The target is a conjugal transfer protein from Ligilactobacillus aviarius: MLNNQSRKKGGYSLECTQKYVNPTGIFTYCGVMPEPVREYVDGKYTDRILANKVYVMQDTPDSKQNPICVKVLQPNLQELQFGQKLTFDNLLACEFFSGNRKDVYFKADNLHLKEAK

The starting binder is a nanobody, numbered sequentially along its chain: QVQLQESGGGSVQAGGSLKLSCAASGRIFSVGLFGWFRQAPGQDREFVATINRVGSTGYADSVKGRFTISRDNAKNTGYLQMNSLKPEDTAVYYCAAIFGGPDGDPSSNFYWGQGTQVTVSS

All structures here are models, and every effect on binding is predicted from them rather than measured.

Round 1. The binder's CDR3 residue Phe110 rests against target Asn66 and Pro67, while Gly58 (CDR2) and Tyr111 (CDR3) have no stable partners. Can you tell whether leucine in place of Gly58, tyrosine in place of Phe110 and leucine in place of Tyr111 damage the predicted interface?

Result: Yes, predicted binding suffers. No reliable pose emerges, so the three mutations cannot be judged separately, and the starting design stays.

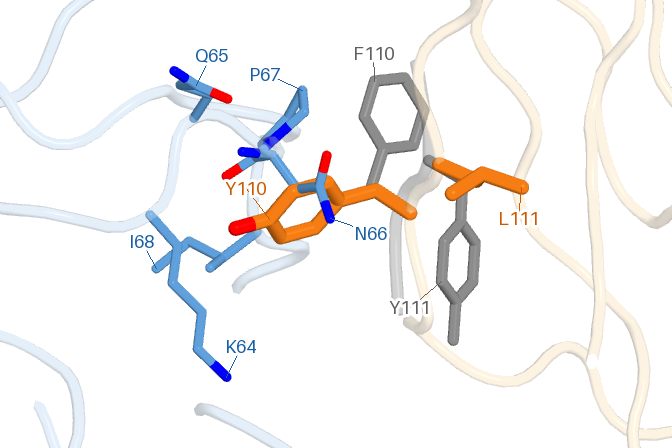
Tyrosine at 110 and leucine at 111, overlaid on the earlier pose near target Asn66 and Pro67, with old side chains gray, new ones orange and target residues blue. Only one of the repeated predictions is pictured each time, with dashes for its possible hydrogen bonds; some don't hold up in repeat predictions, and the text doesn't count them.

Round 2. Does asparagine in place of the binder's Gly58, which has no lasting target contact, cost any predicted binding on its own?

Result: Yes, predicted binding weakens and the pose is uncertain. This site may have little room for a side chain, or may need a backbone shape that glycine adopts easily.

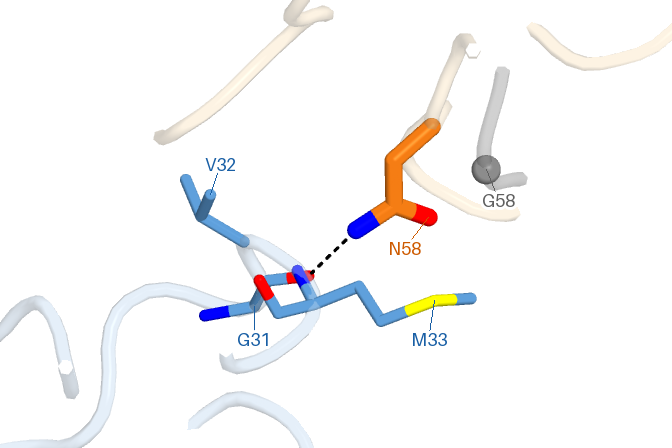
Asparagine at 58 near target Gly31, Val32 and Met33.

Round 3. The binder's Pro106 (CDR3) lies against target Lys53, while Phe29 (CDR1) and Tyr111 hold no steady contacts. Do proline in place of Phe29, phenylalanine in place of Pro106 and threonine in place of Tyr111 improve predicted affinity?

Result: No, predicted affinity is about equal, and the mutations are dropped. Pro29 only grazes target Arg101, and Phe106 only brushes target Lys53 and Tyr105. Binder Phe37 gains contact with target Pro67, while binder Arg27 loses its salt bridge to target Asp103.

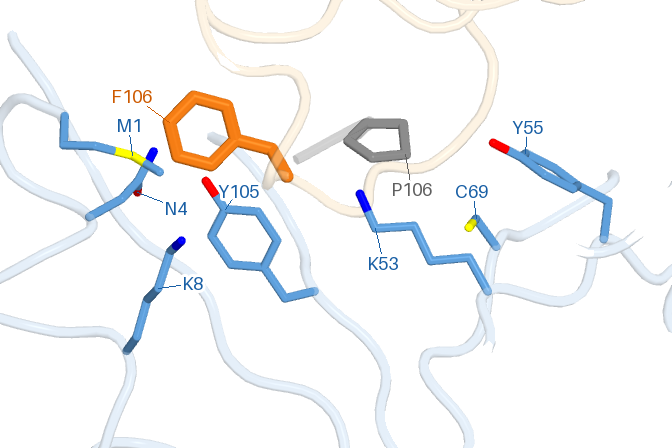
Phenylalanine at 106 with target residues including Lys53, Tyr55 and Tyr105.

Round 4. The binder's Ser108 (CDR3) nestles against target Ile68 and Phe106, hydrogen-bonds to the backbone of Cys69, and pairs backbone to backbone with Val104. Does leucine in place of Ser108 damage the predicted interface?

Result: Yes, binding likely suffers, and no dependable pose is found. Despite the hydrophobic neighbors, this site probably needs a compact side chain that can hydrogen-bond to the target backbone, which leucine's cannot.

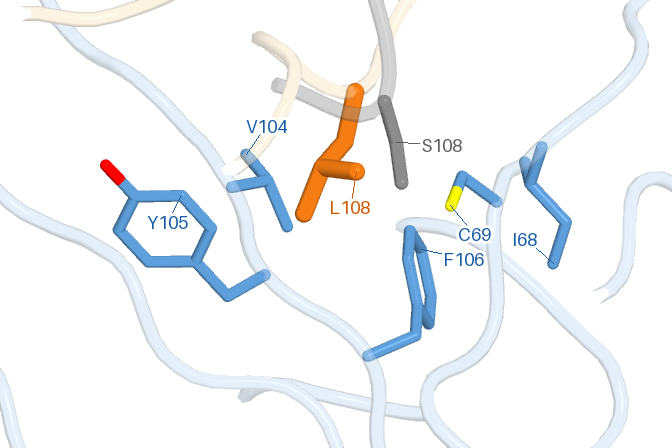
Leucine at 108 among target Ile68, Cys69, Val104 and Phe106.

Round 5. In CDR3, Ile98 contacts target Tyr55, Ser107 hydrogen-bonds to target Asp103, and Ser108 bonds to the target backbone. Do tryptophan in place of Ile98, isoleucine in place of Ser107 and phenylalanine in place of Ser108 cost any predicted binding?

Result: Yes, predicted binding falls, with no trustworthy pose. Removing two bonding hydroxyls while adding bulk is a plausible cause, though no single mutation can be blamed.

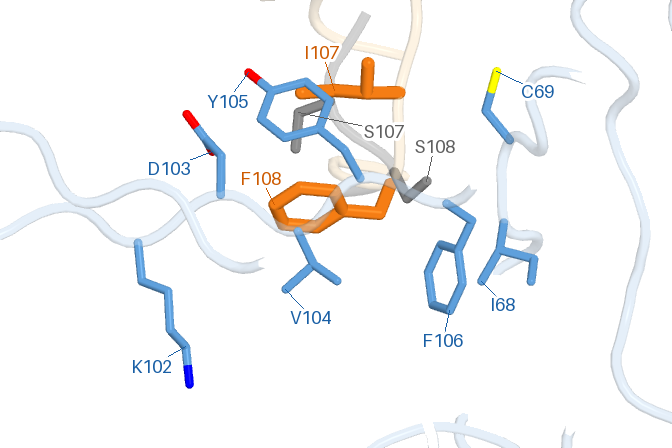
Isoleucine at 107 and phenylalanine at 108, overlaid on the earlier pose near target Cys69, Asp103 and Phe106.

Round 6. In the binder, Phe29 has no stable partner, Ser108 bonds to the backbone of target Cys69 and Val104, and Phe110 meets target Asn66 and Pro67. Do tyrosine in place of Phe29, asparagine in place of Ser108 and glutamine in place of Phe110 improve predicted affinity?

Result: Yes, predicted affinity is far better, and this becomes the best design so far. Asn108 keeps serine's contacts and adds packing and another hydrogen bond to the backbone of target Val104. Gln110 lies against target Asn66, and Tyr29 remains unengaged. Binder Phe37 and Ser56 gain contacts with target Pro67 and Met33, respectively, while binder Thr50 eases off target Val32. Amides may suit this partly polar surface, but the gain belongs to the trio.

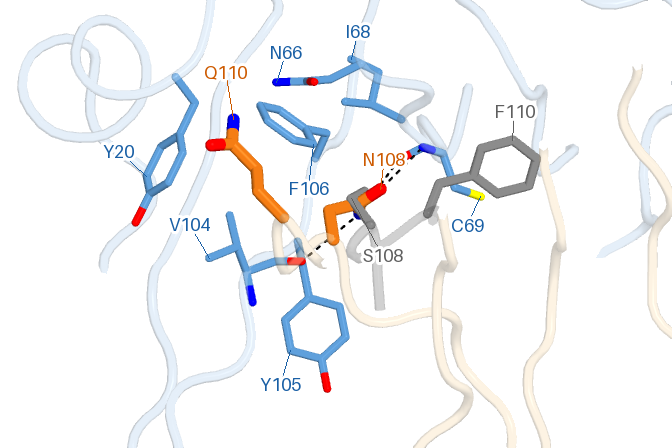
Asparagine at 108 and glutamine at 110 near target Asn66, Cys69 and Val104.

Round 7. The binder's Thr50 and Gly58 (CDR2) skim the target's Cys30 to Val32 loop, and its own Asp103 (CDR3) has no steady partner. Can you tell whether isoleucine in place of Thr50, methionine in place of Gly58 and histidine in place of Asp103 harm the predicted interface?

Result: Yes, predicted binding suffers. Ile50 meets target Cys30, Met58 meets target Phe82, and His103 finds no partner. The pose shifts, parting binder Phe47 from target Phe82 and breaking binder Arg27's salt bridge. The added CDR2 bulk may push the binder out of position.

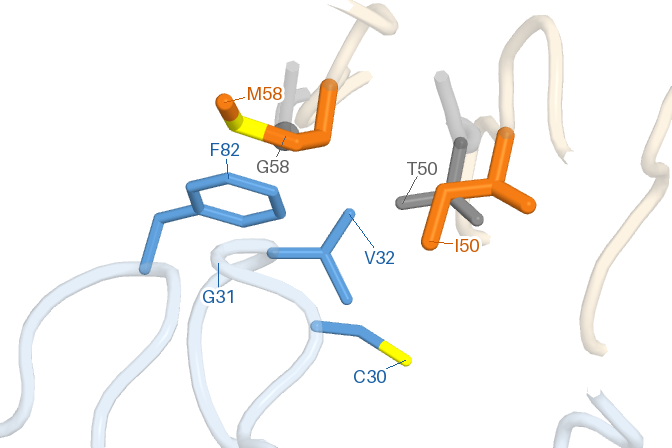
Isoleucine at 50 and methionine at 58 near target Cys30, Val32 and Phe82.

Round 8. The binder's Gly32 (CDR1) only brushes target Tyr55. Does alanine in place of Gly32 cost any predicted binding?

Result: No, predicted binding improves, and alanine is carried forward. It too only brushes Tyr55. Binder Tyr29 now rests on target Arg101, while binder Arg27 moves away from that like charge and loses its salt bridge. The contacts offer no clear explanation, though a methyl group may steady the loop without crowding it.

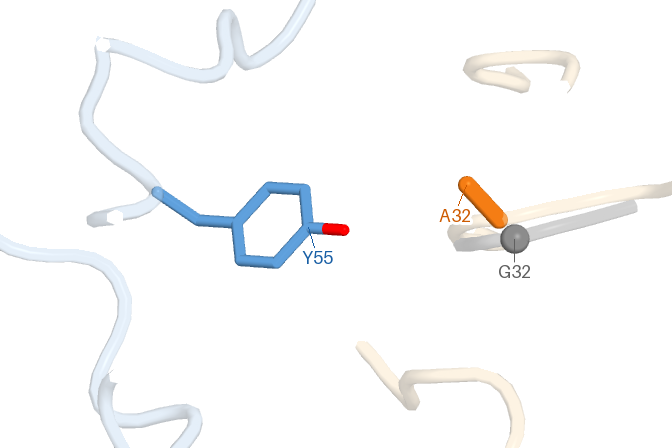
Alanine at 32 beside target Tyr55.

Round 9. Binder Ala32 grazes target Tyr55. In CDR2, Asn52 contacts target Val32 and hydrogen-bonds to Glu35, while Tyr59 skims target Cys30 and Phe82. Do isoleucine in place of Ala32, tyrosine in place of Asn52 and tryptophan in place of Tyr59 improve predicted affinity?

Result: No, predicted affinity is far poorer. Ile32 and Tyr52 both press on target Tyr55, Tyr52 keeps the Val32 and Glu35 contacts, and Trp59 hardly reaches target Phe82. Binder Ser56 loses its hydrogen bond and packing with target Met33, suggesting that the larger side chains prop CDR2 away.

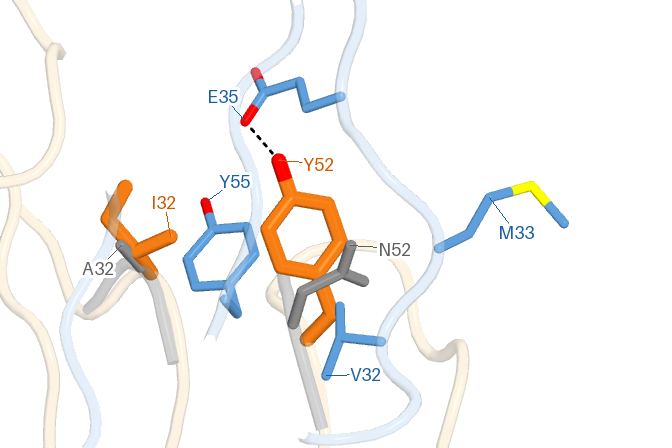
Isoleucine at 32 and tyrosine at 52 near target Val32, Met33, Glu35 and Tyr55.

Round 10. The binder's Asp105 (CDR3) forms a salt bridge with target Lys53 and lies against target Tyr105. Does glutamate in place of Asp105 damage the predicted interface?

Result: No, binding likely holds about level, and aspartate stays. Glutamate makes both contacts, presumably because the flexible lysine accommodates either acid.

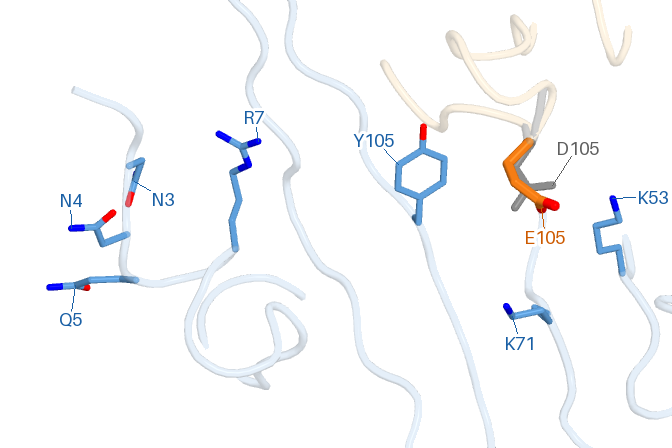
Glutamate at 105 near target Lys53, Lys71 and Tyr105.

Round 11. The binder's Gly58 lightly touches target Cys30, Gly31 and Val32. Does proline in place of Gly58 cost any predicted binding?

Result: Yes, predicted binding drops sharply. Proline presses on all three and on target Phe82, and binder Arg27 regains its salt bridge. However, binder Tyr29, Ala60 and Ile98 lose contact with target Arg101, Phe82 and Ile68, respectively. As with asparagine, crowding or an altered backbone may be responsible.

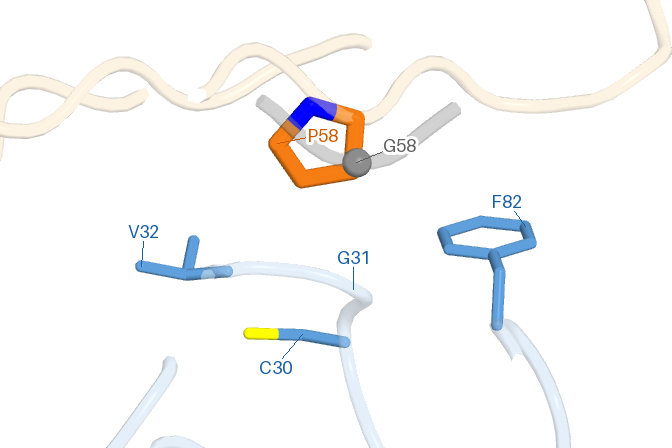
Proline at 58 with target Cys30, Gly31, Val32 and Phe82.

Round 12. The binder's Arg27 (CDR1) now just grazes target Arg101. Does glutamine in place of Arg27 improve predicted affinity?

Result: No, predicted affinity is about equal, so arginine stays. Glutamine makes no lasting contact, suggesting that this position contributes little here.

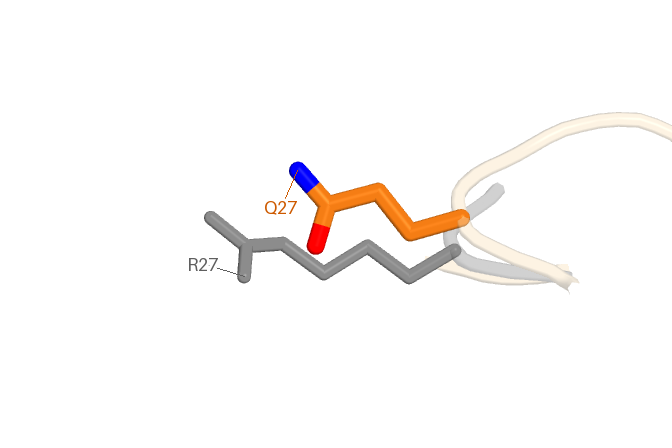
Glutamine at 27, with no target residue close enough to draw.

Round 13. The binder's Asn108 sits against target Ile68, Val104 and Phe106 and bonds to the backbone of Cys69 and Val104. Can you tell whether serine in place of Asn108 harms the predicted interface?

Result: No, predicted binding is roughly unchanged, and asparagine stays. Serine keeps the Cys69 bond and the backbone pairing with Val104. Binder Arg27 regains its salt bridge, while binder Asp105 loses its own and binder Tyr29 and Asn52 lose some packing. Either small polar residue seems to serve, so round 6 may owe more to its other mutations.

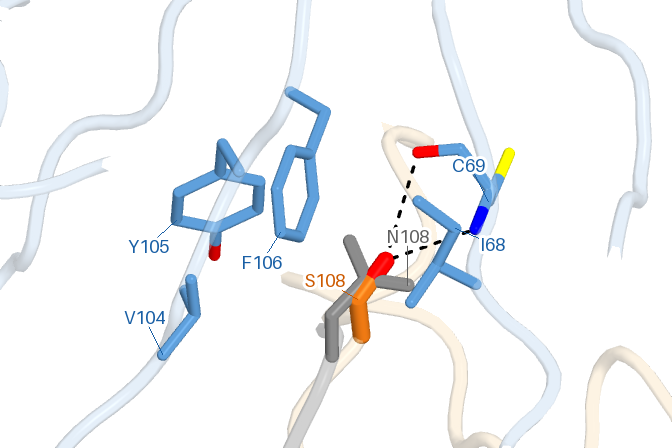
Serine at 108 among target Ile68, Cys69, Val104 and Phe106.

Round 14. Binder Gly58 skims target Cys30 to Val32. In CDR3, Gly101 brushes target Arg101, Asp103 and Tyr105, and the binder's Asp103 brushes target Asn4 and Tyr105. Do tryptophan in place of Gly58, lysine in place of Gly101 and tyrosine in place of Asp103 cost any predicted binding?

Result: Yes, predicted binding is much weaker, and no credible pose emerges. Tryptophan at the apparently sensitive position 58 is a suspect, but the CDR3 mutations may contribute.

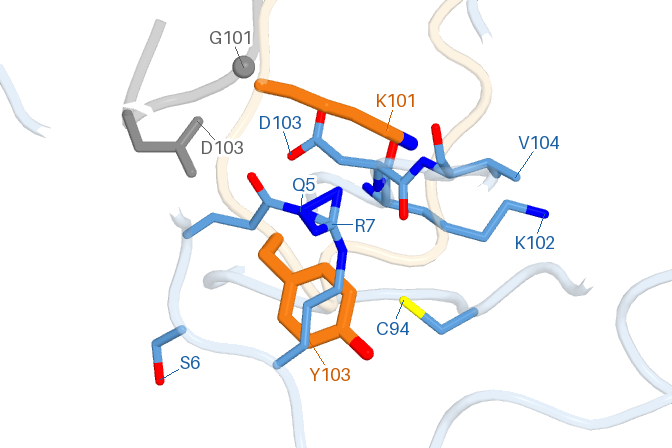
Lysine at 101 and tyrosine at 103, overlaid on the earlier pose near target Arg7, Lys102 and Asp103.

Round 15. Binder Leu33 (CDR1) rests on target Tyr55 and Pro67, Tyr59 grazes target Cys30 and Phe82, and Asn108 bonds to the target backbone. Do glutamate in place of Leu33, phenylalanine in place of Tyr59 and proline in place of Asn108 improve predicted affinity?

Result: No, predicted affinity is far poorer, and the pose is unresolved. Glutamate brings charge to a hydrophobic patch, and proline has neither a backbone NH nor a polar side chain. Either could be responsible.

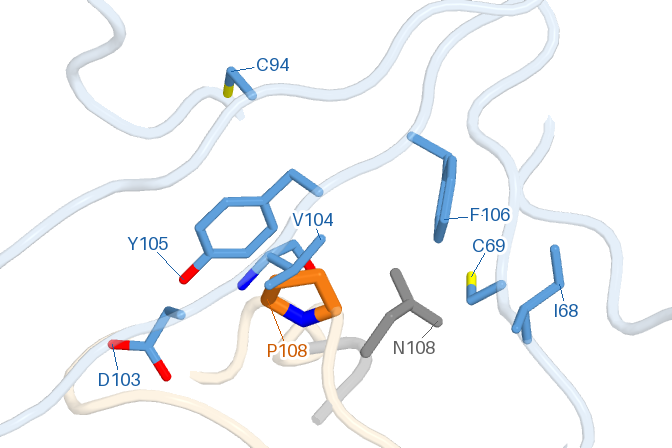
Proline at 108, overlaid on the earlier pose near target Cys69, Val104 and Phe106.

Round 16. Binder Ser30 (CDR1) has no stable partner, Asn52 contacts target Val32 and Glu35, and Ile98 lies against target Tyr55, Pro67 and Ile68. Do glycine in place of Ser30, serine in place of Asn52 and leucine in place of Ile98 damage the predicted interface?

Result: No, binding likely benefits, and all three are kept. Leu98 retains isoleucine's partners, Ser52 only grazes asparagine's, and Gly30 stays unengaged. Binder Asp105 adds a salt bridge to target Lys71 and binder Arg27 recovers its own, while binder Tyr29 and Ala60 lose packing. The binder may seat better, but no mutation can be credited alone.

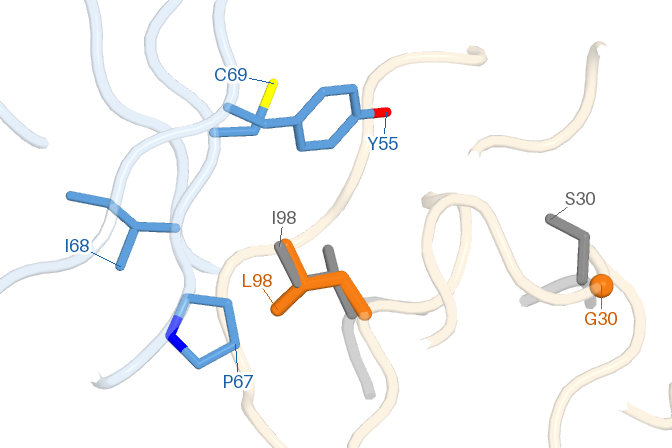
Leucine at 98 and glycine at 30, shown with target Tyr55, Pro67 and Ile68.

Round 17. Binder Ala32 brushes target Tyr55, Gly58 skims target Cys30 to Val32, and Pro102 (CDR3) rests on target Phe96. Do valine in place of Ala32, leucine in place of Gly58 and alanine in place of Pro102 cost any predicted binding?

Result: Yes, the predicted loss is large. Valine presses on target Tyr55, leucine meets target Cys30 and Phe82, and alanine trades the Phe96 contact for a backbone hydrogen bond to target Tyr105. Binder Arg53 gains a salt bridge to target Glu35, but binder Ser56 loses its packing on target Met33. Bulk at 32 and 58 may again disturb the fit.

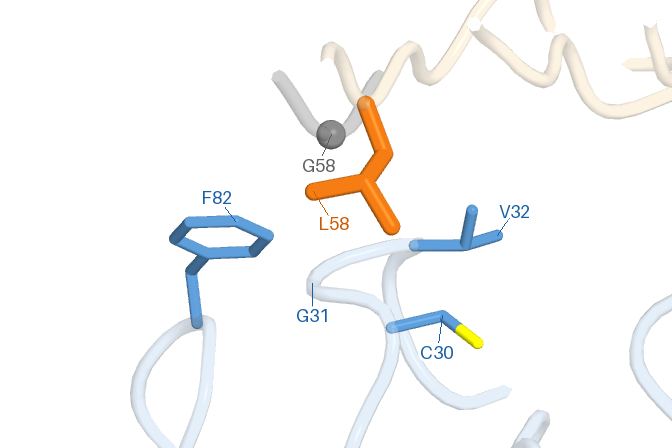
Leucine at 58 near target Cys30, Gly31, Val32 and Phe82.

The best design overall comes from round 16, with a confidently modelled interface and far better predicted binding than the start. It carries Tyr29, Gly30, Ala32, Ser52, Leu98, Asn108 and Gln110: QVQLQESGGGSVQAGGSLKLSCAASGRIYGVALFGWFRQAPGQDREFVATISRVGSTGYADSVKGRFTISRDNAKNTGYLQMNSLKPEDTAVYYCAALFGGPDGDPSNNQYWGQGTQVTVSS

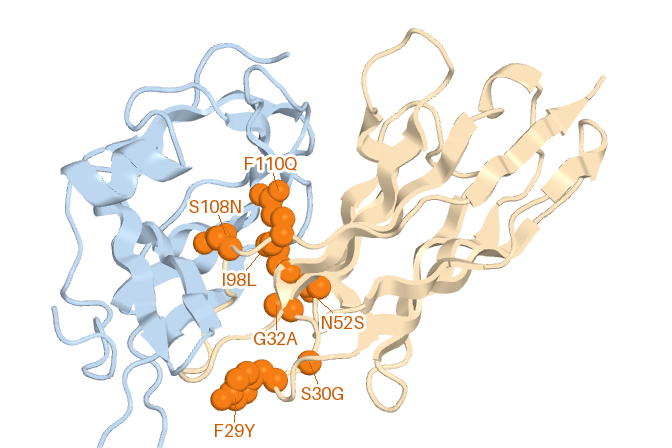
The final complex, with the target pale blue, the binder pale orange and side chains that differ from the start as orange spheres.

The predictions favor a binder whose CDR3 lies along the target's strands. Position 108 needs a small polar side chain, serine or asparagine, to bond to the backbone at target Cys69 and Val104. Binder Ser107 bonds to target Asp103, Gln110 bonds to the backbone of target Pro67, and an acid at 105 meets the target's lysines. Hydrophobic binder residues Leu33, Phe37, Phe47, Leu98 and Trp112 cover target Tyr55, Met57, Pro67, Ile68 and Phe82, while binder Ser56 holds target Met33.

Around this core, the predictions favor small residues, especially alanine at binder position 32 and glycine at 58. They argue against replacing Gly58, against hydrophobic residues or proline at 108 and, less firmly because those mutations come in groups, against extra bulk at 32, 50 and 52.